# A helical minibinder against a DUF1827 domain

The starting design was a 92-residue helical minibinder set against a DUF1827 domain-containing protein from Amylolactobacillus. All structures and binding effects here were computed, and would need confirming by experiment.

Target: MHLIDVTNSYRRMVENQLAATDANLIKVYSLGNTTVIYSEARRHIDAVISNKVRKIKQMEVDFVIDNLFEKEIRPKLEINETERHRVIDITLRRETA

Starting design: SRERVLAAVKELGPELAELVEKIENAKSDEERYKAKVHTIAAMIDFVMNFSEEQKKKFLMLITDYTAEQLEAMSLEEREQIILDGMMKLVAQ

This is the structural model for those sequences.
Amino acid sequence: MHLIDVTNSYRRMVENQLAATDANLIKVYSLGNTTVIYSEARRHIDAVISNKVRKIKQMEVDFVIDNLFEKEIRPKLEINETERHRVIDITLRRETA
Amino acid sequence: SRERVLAAVKELGPELAELVEKIENAKSDEERYKAKVHTIAAMIDFVMNFSEEQKKKFLMLITDYTAEQLEAMSLEEREQIILDGMMKLVAQ
Repeated sequence: MHLIDVTNSYRRMVENQLAATDANLIKVYSLGNTTVIYSEARRHIDAVISNKVRKIKQMEVDFVIDNLFEKEIRPKLEINETERHRVIDITLRRETA
Repeated sequence: SRERVLAAVKELGPELAELVEKIENAKSDEERYKAKVHTIAAMIDFVMNFSEEQKKKFLMLITDYTAEQLEAMSLEEREQIILDGMMKLVAQ
């Protein structure tokens, strides 16, 4: 498995979102047919994993964590799943703001 | 127009329409931010998984382009117009 940075393919959407929110960084990755959006905002960093056609596999979640988050912060990650939309939100909360 | 896009999303991706409502119903800036990011992820999934026929159908619903004009566009141009239209649903 490999995360492919596809942010440039979605640059208009990314730019609009950066202008409309307090996020200071948004990256879009492809993991096969699964989409990963990495975003940094003032109080939290999110990796959002989404797949329209199937549930997200645990090995995809683990791979995203291993590639986007340092091992030492894994116990601090909050993982939430939306049942209807096949979305998993991996959140690191920050105390800087 | 936003109404036109919302109607098309309700027809072709009702799960996405539910996410858009979460943006509108958000009670805090953080909740709204997360709902927007979740919605954008789902929008990308819809565009990536639409067949060419589904993309043309969506475009016919949200634009006044003819089928001939749509066929003259590259795949990337059609996808970008779809994404631009869908972004009207997450913009304030």

Binder helix 3 lay across the target's strands and beside one of its helices. Its V37, I40, A41 and I44 met a largely nonpolar target patch that included Y10, M13, I37 and V48, with Y33 and D45 making hydrogen bonds on either side. Binder helix 6 rested against target Y10, R12 and M13. Each variant was made from the best design so far, the current lead, and compared with it.

## Along helix 3

For Y33W with A42N, predicted binding was lower. Binder Y33 had packed against target T21, A23, A41 and H44 and hydrogen-bonded to S39, while binder A42 only grazed target S50. The variant could not be placed reliably on the target. Tryptophan may have been too bulky, though asparagine could also have been responsible.

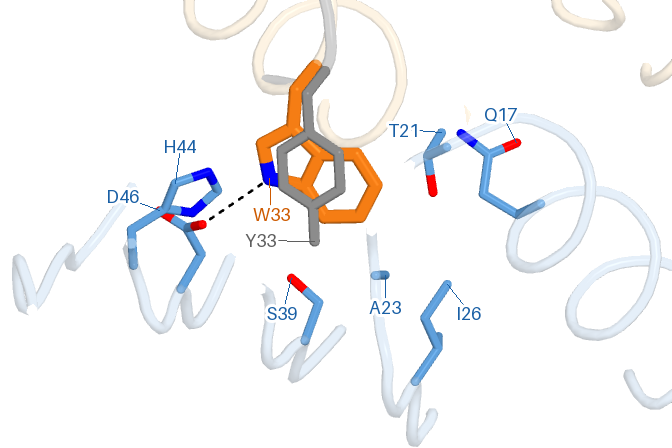
Y33W near target T21, A23, S39 and H44, with the old side chain gray, the new one orange and target residues blue. Only one of the repeated predictions is pictured each time, with dashes for its possible hydrogen bonds; the text follows the consensus of the predictions, so the two can differ.

Following I40T and M48K, the complex showed improved binding in the model, and this variant became the lead. Threonine kept the packing on target M13 and I37 and added a hydrogen bond to Q17. Methionine had only brushed target Y10, whereas lysine hydrogen-bonded to target T35. Either new polar contact could have helped.

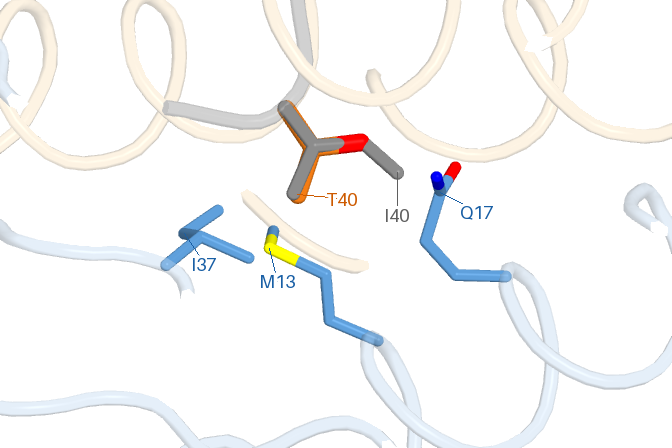
I40T beside target M13, Q17 and I37.

D45E with A91L made predicted binding stronger, and both were carried forward. Aspartate had hydrogen-bonded to target T35, S50 and the N51 backbone. The longer glutamate kept the T35 bond and reached the backbones of T35 and K52, plausibly a better fit. Leucine also packed against target N16, where alanine had only skimmed A20, so the credit could not be divided.

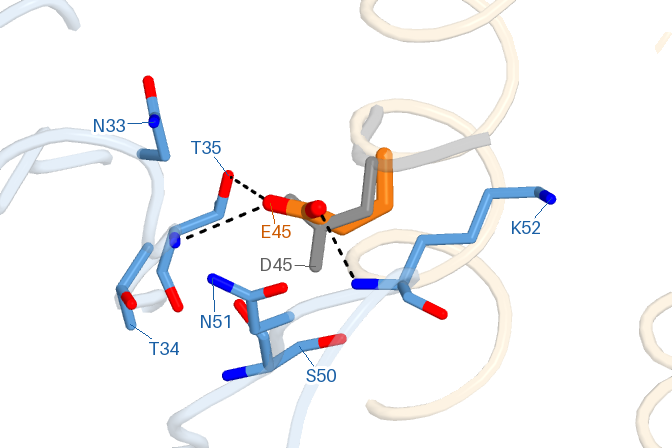
D45E among target T35, S50, N51 and K52.

As a result of Y33T and I44Y, much predicted affinity was lost. No dependable binding arrangement emerged. Threonine removed the ring that had lain against target T21, A23 and H44, while tyrosine put a large ring where isoleucine had fitted against target Y10, M13 and T35. A gap, crowding or both may have resulted.

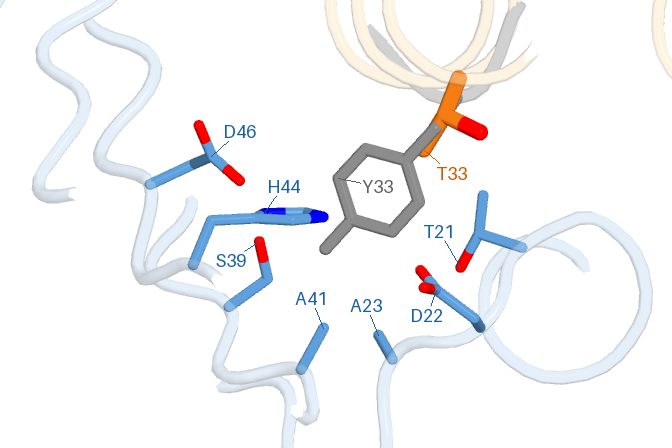
Y33T near target T21, A23, S39 and H44.

## Helix 2 and the two ends of helix 3

Carrying K22M and K48E, the binder formed a far weaker predicted interaction than the current lead. Methionine gave up a salt bridge to target E83 and found no lasting partner. Glutamate 48 hydrogen-bonded to target Y10 instead of T35, and binder E45 lost its bond to the target K52 backbone. Placing another negative charge a helical turn from E45 may have unsettled it.

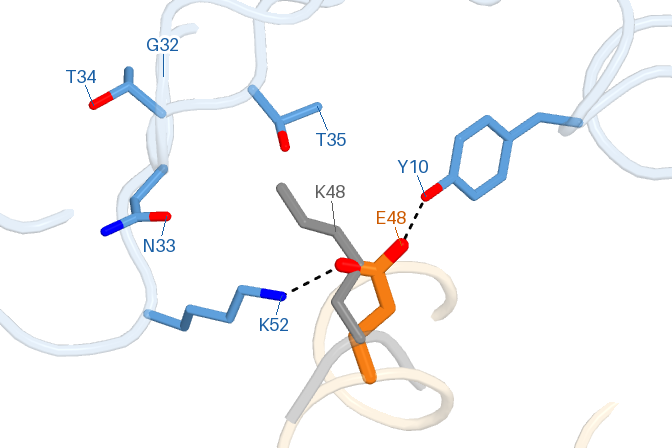
K48E near target Y10, N33, T35 and K52.

For E15Y with Y33F, predicted binding was lower. Tyrosine 15 lost glutamate's salt bridge to target R86 and made only glancing contacts. Phenylalanine kept most of the ring packing but, lacking a hydroxyl, could not hydrogen-bond to target S39. Either loss might have mattered.

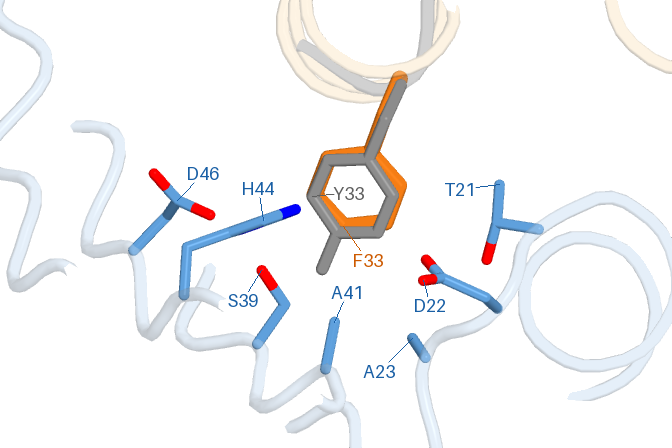
Y33F, from the variant with E15Y, beside target T21, A23, S39 and H44.

Following Y33F and T40I, the complex showed improved predicted binding, giving a new lead. Phenylalanine packed against target T21, A23, S39, A41 and H44. The restored isoleucine traded threonine's hydrogen bond to target Q17 for packing, and binder E15 gained a salt bridge to target K52. Neither hydroxyl appeared essential, which cast suspicion on E15Y in the previous variant and suggested that M48K had driven the earlier gain.

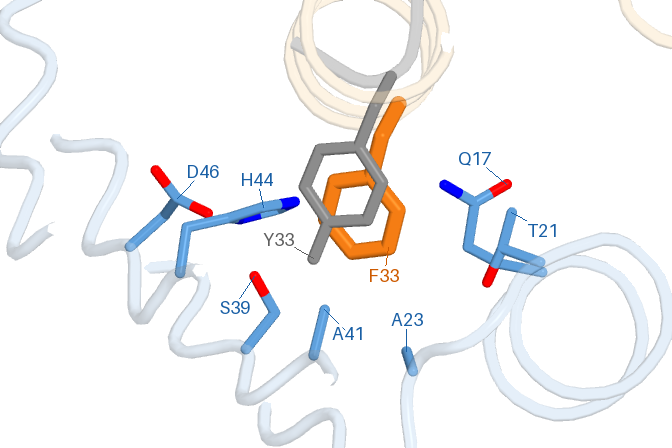
Y33F, from the variant with T40I, beside target T21, A23, S39, A41 and H44.

K48S alone made predicted binding weaker. Lysine had hydrogen-bonded to target T35 and the N33 backbone, whereas the short serine only grazed target Y10. As with K48E, binder E45 lost its bond to the target K52 backbone. A long, positive hydrogen-bond donor seemed to serve both the target and the neighboring glutamate.

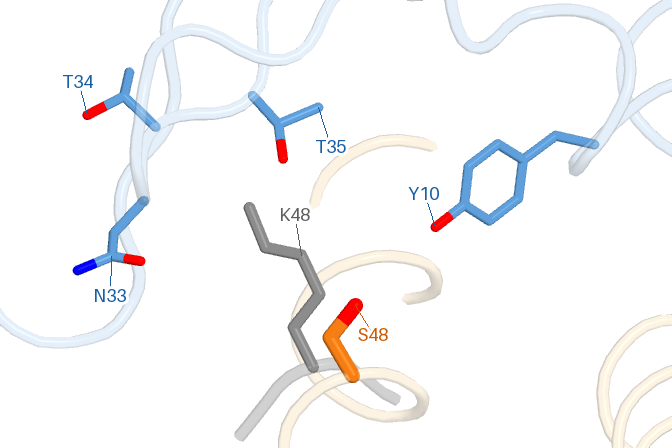
K48S near target Y10, N33, T34 and T35.

## The nonpolar face and its rim

As a result of F33L and I44P, predicted affinity fell sharply. The model gave no trustworthy placement. Leucine removed the flat ring lying against target T21, A23 and H44, and proline replaced the isoleucine on target Y10 and T35. Proline lacks the backbone NH that a helix needs, so it may have distorted helix 3.

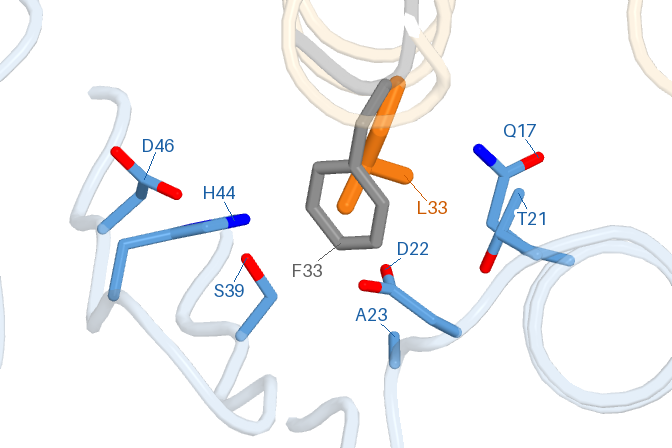
F33L near target T21, A23, S39 and H44.

Carrying M43E, the binder formed a predicted interaction that roughly matched the current lead's, and methionine was kept. Both side chains packed against target M13. Glutamate's carbon stem could presumably supply that contact while its charge faced solvent.

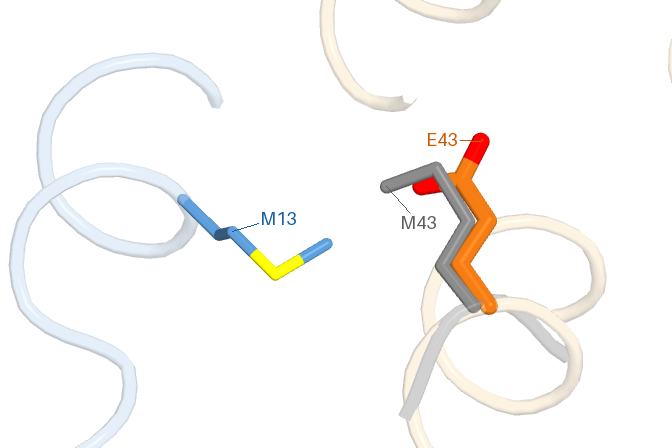
M43E beside target M13.

For E30R with A41G, predicted binding was about steady, and the lead stood. Glutamate had formed a salt bridge with target R93. Arginine instead paired with target D46 and hydrogen-bonded to T91, while still packing on H44. With both charges on offer, this rim may accept either sign. Glycine, like alanine, made only light contact with target I37 and S50.

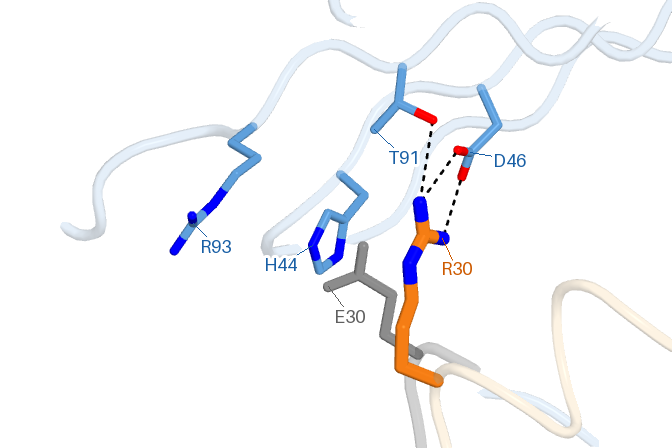
E30R among target H44, D46, T91 and R93.

Following F33R and I44L, the complex showed severely impaired binding in the model. Arginine formed a salt bridge with target D46 and a hydrogen bond to H44, but abandoned the ring's packing on T21, A23, S39 and A41. Leucine retained target Y10 and exchanged T35 for M13 and I37. The new polar contacts probably could not repay the lost packing, though leucine's different shape may also have hurt.

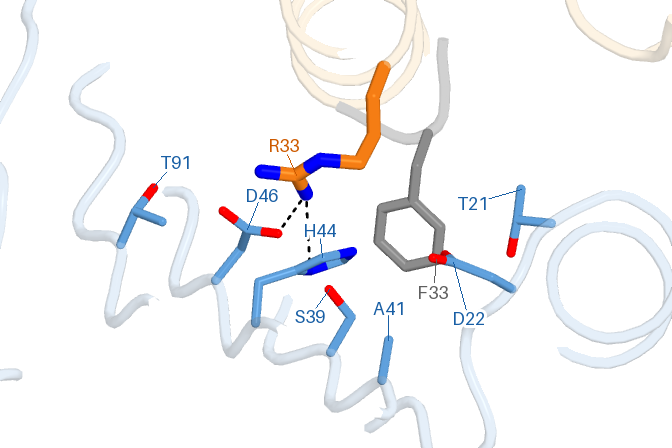
F33R near target T21, S39, H44 and D46.

F46M made predicted binding stronger and was carried forward. Phenylalanine had held no persistent target contact, and methionine only brushed target K52. The contacts did not explain this gain.

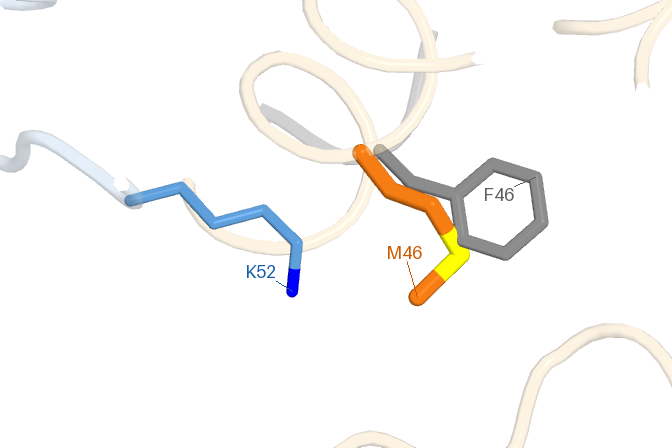
F46M near target K52.

## Helix 6 and the central patch

As a result of D84L, a great deal of predicted affinity was lost. Aspartate had packed against target R12 and formed a salt bridge with it, and with leucine the binder had no reliable position. Since nothing else was substituted, the result pointed to that charge pair as an anchor for helix 6.

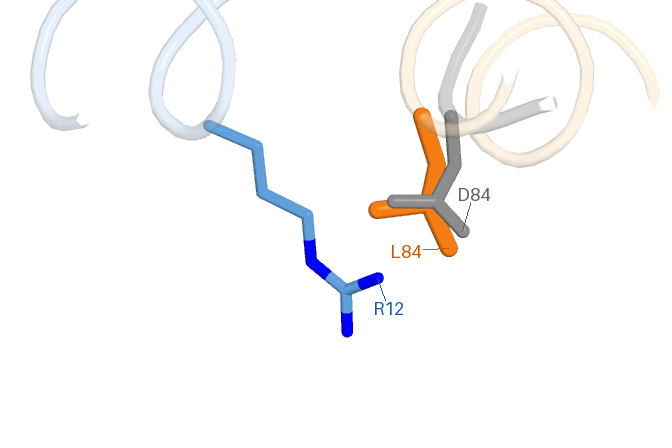
D84L near target R12, with the variant laid onto the earlier design's pose.

Carrying V37W and I44L, the binder formed a much weaker predicted interaction than the current lead. Again, no arrangement could be trusted. Valine had nestled against target I37 and V48, probably leaving too little room for tryptophan. Leucine also replaced the isoleucine on target Y10 and T35, so the blame remained uncertain.

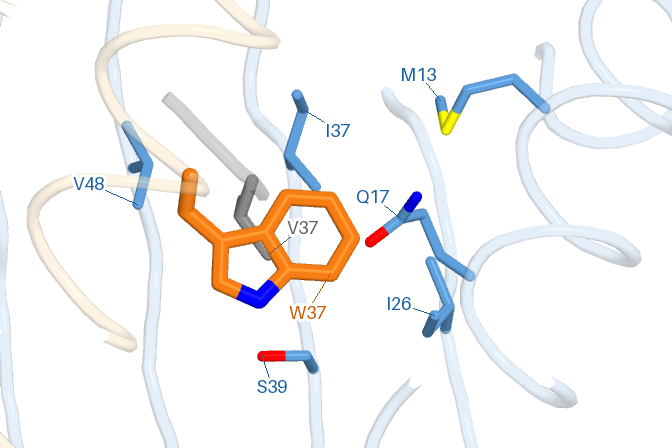
V37W among target M13, I26, I37 and V48.

For L83Y with D84G, predicted binding was far lower. Tyrosine packed against target Y10 and M13 as leucine had, but glycine lost the salt bridge to target R12. New contacts from binder E76 and Q80 to target R11 apparently did not compensate. This agreed with D84L, although tyrosine's bulk or glycine's tendency to loosen helices may have contributed.

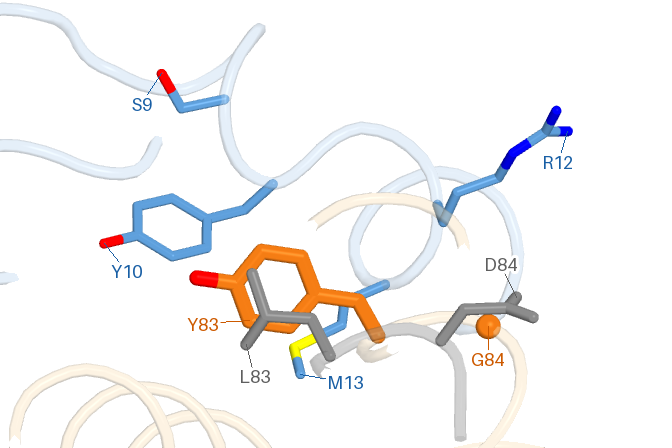
L83Y and D84G beside target S9, Y10, R12 and M13.

## The whole interface

The best design was the lead established by F46M. It differed from the start by Y33F, D45E, F46M, M48K and A91L, with isoleucine restored at position 40. It was predicted to bind far better than the starting design, and its interface was modelled with confidence.

Final design: SRERVLAAVKELGPELAELVEKIENAKSDEERFKAKVHTIAAMIEMVKNFSEEQKKKFLMLITDYTAEQLEAMSLEEREQIILDGMMKLVLQ

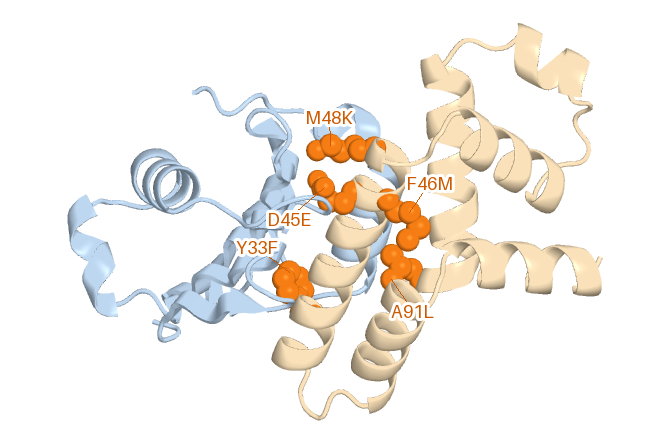
The final complex, with the target pale blue, the binder pale orange and side chains that differ from the start shown as orange spheres.

The predictions favored a nonpolar stripe on binder helix 3: phenylalanine at 33 against target T21, A23 and H44, valine at 37 against target I37 and V48, and isoleucines at 40 and 44 covering target M13, Y10 and T35. Every variant that altered 37 or 44, or put anything but phenylalanine in place of the ring at 33, fared worse, though always with a second substitution present.

Around that stripe, the best-supported preferences were aspartate at binder 84 for target R12 and lysine at binder 48 for target N33 and T35. Glutamate at 45 appeared to suit the target T35 and K52 backbones, and methionine was preferred to phenylalanine at 46 for unclear reasons. Binder positions 30, 41 and 43 seemed more forgiving. The predictions argued against bulky rings or proline in the center of helix 3, trading the ring at 33 for a charge, and removing the charges at 48 or 84.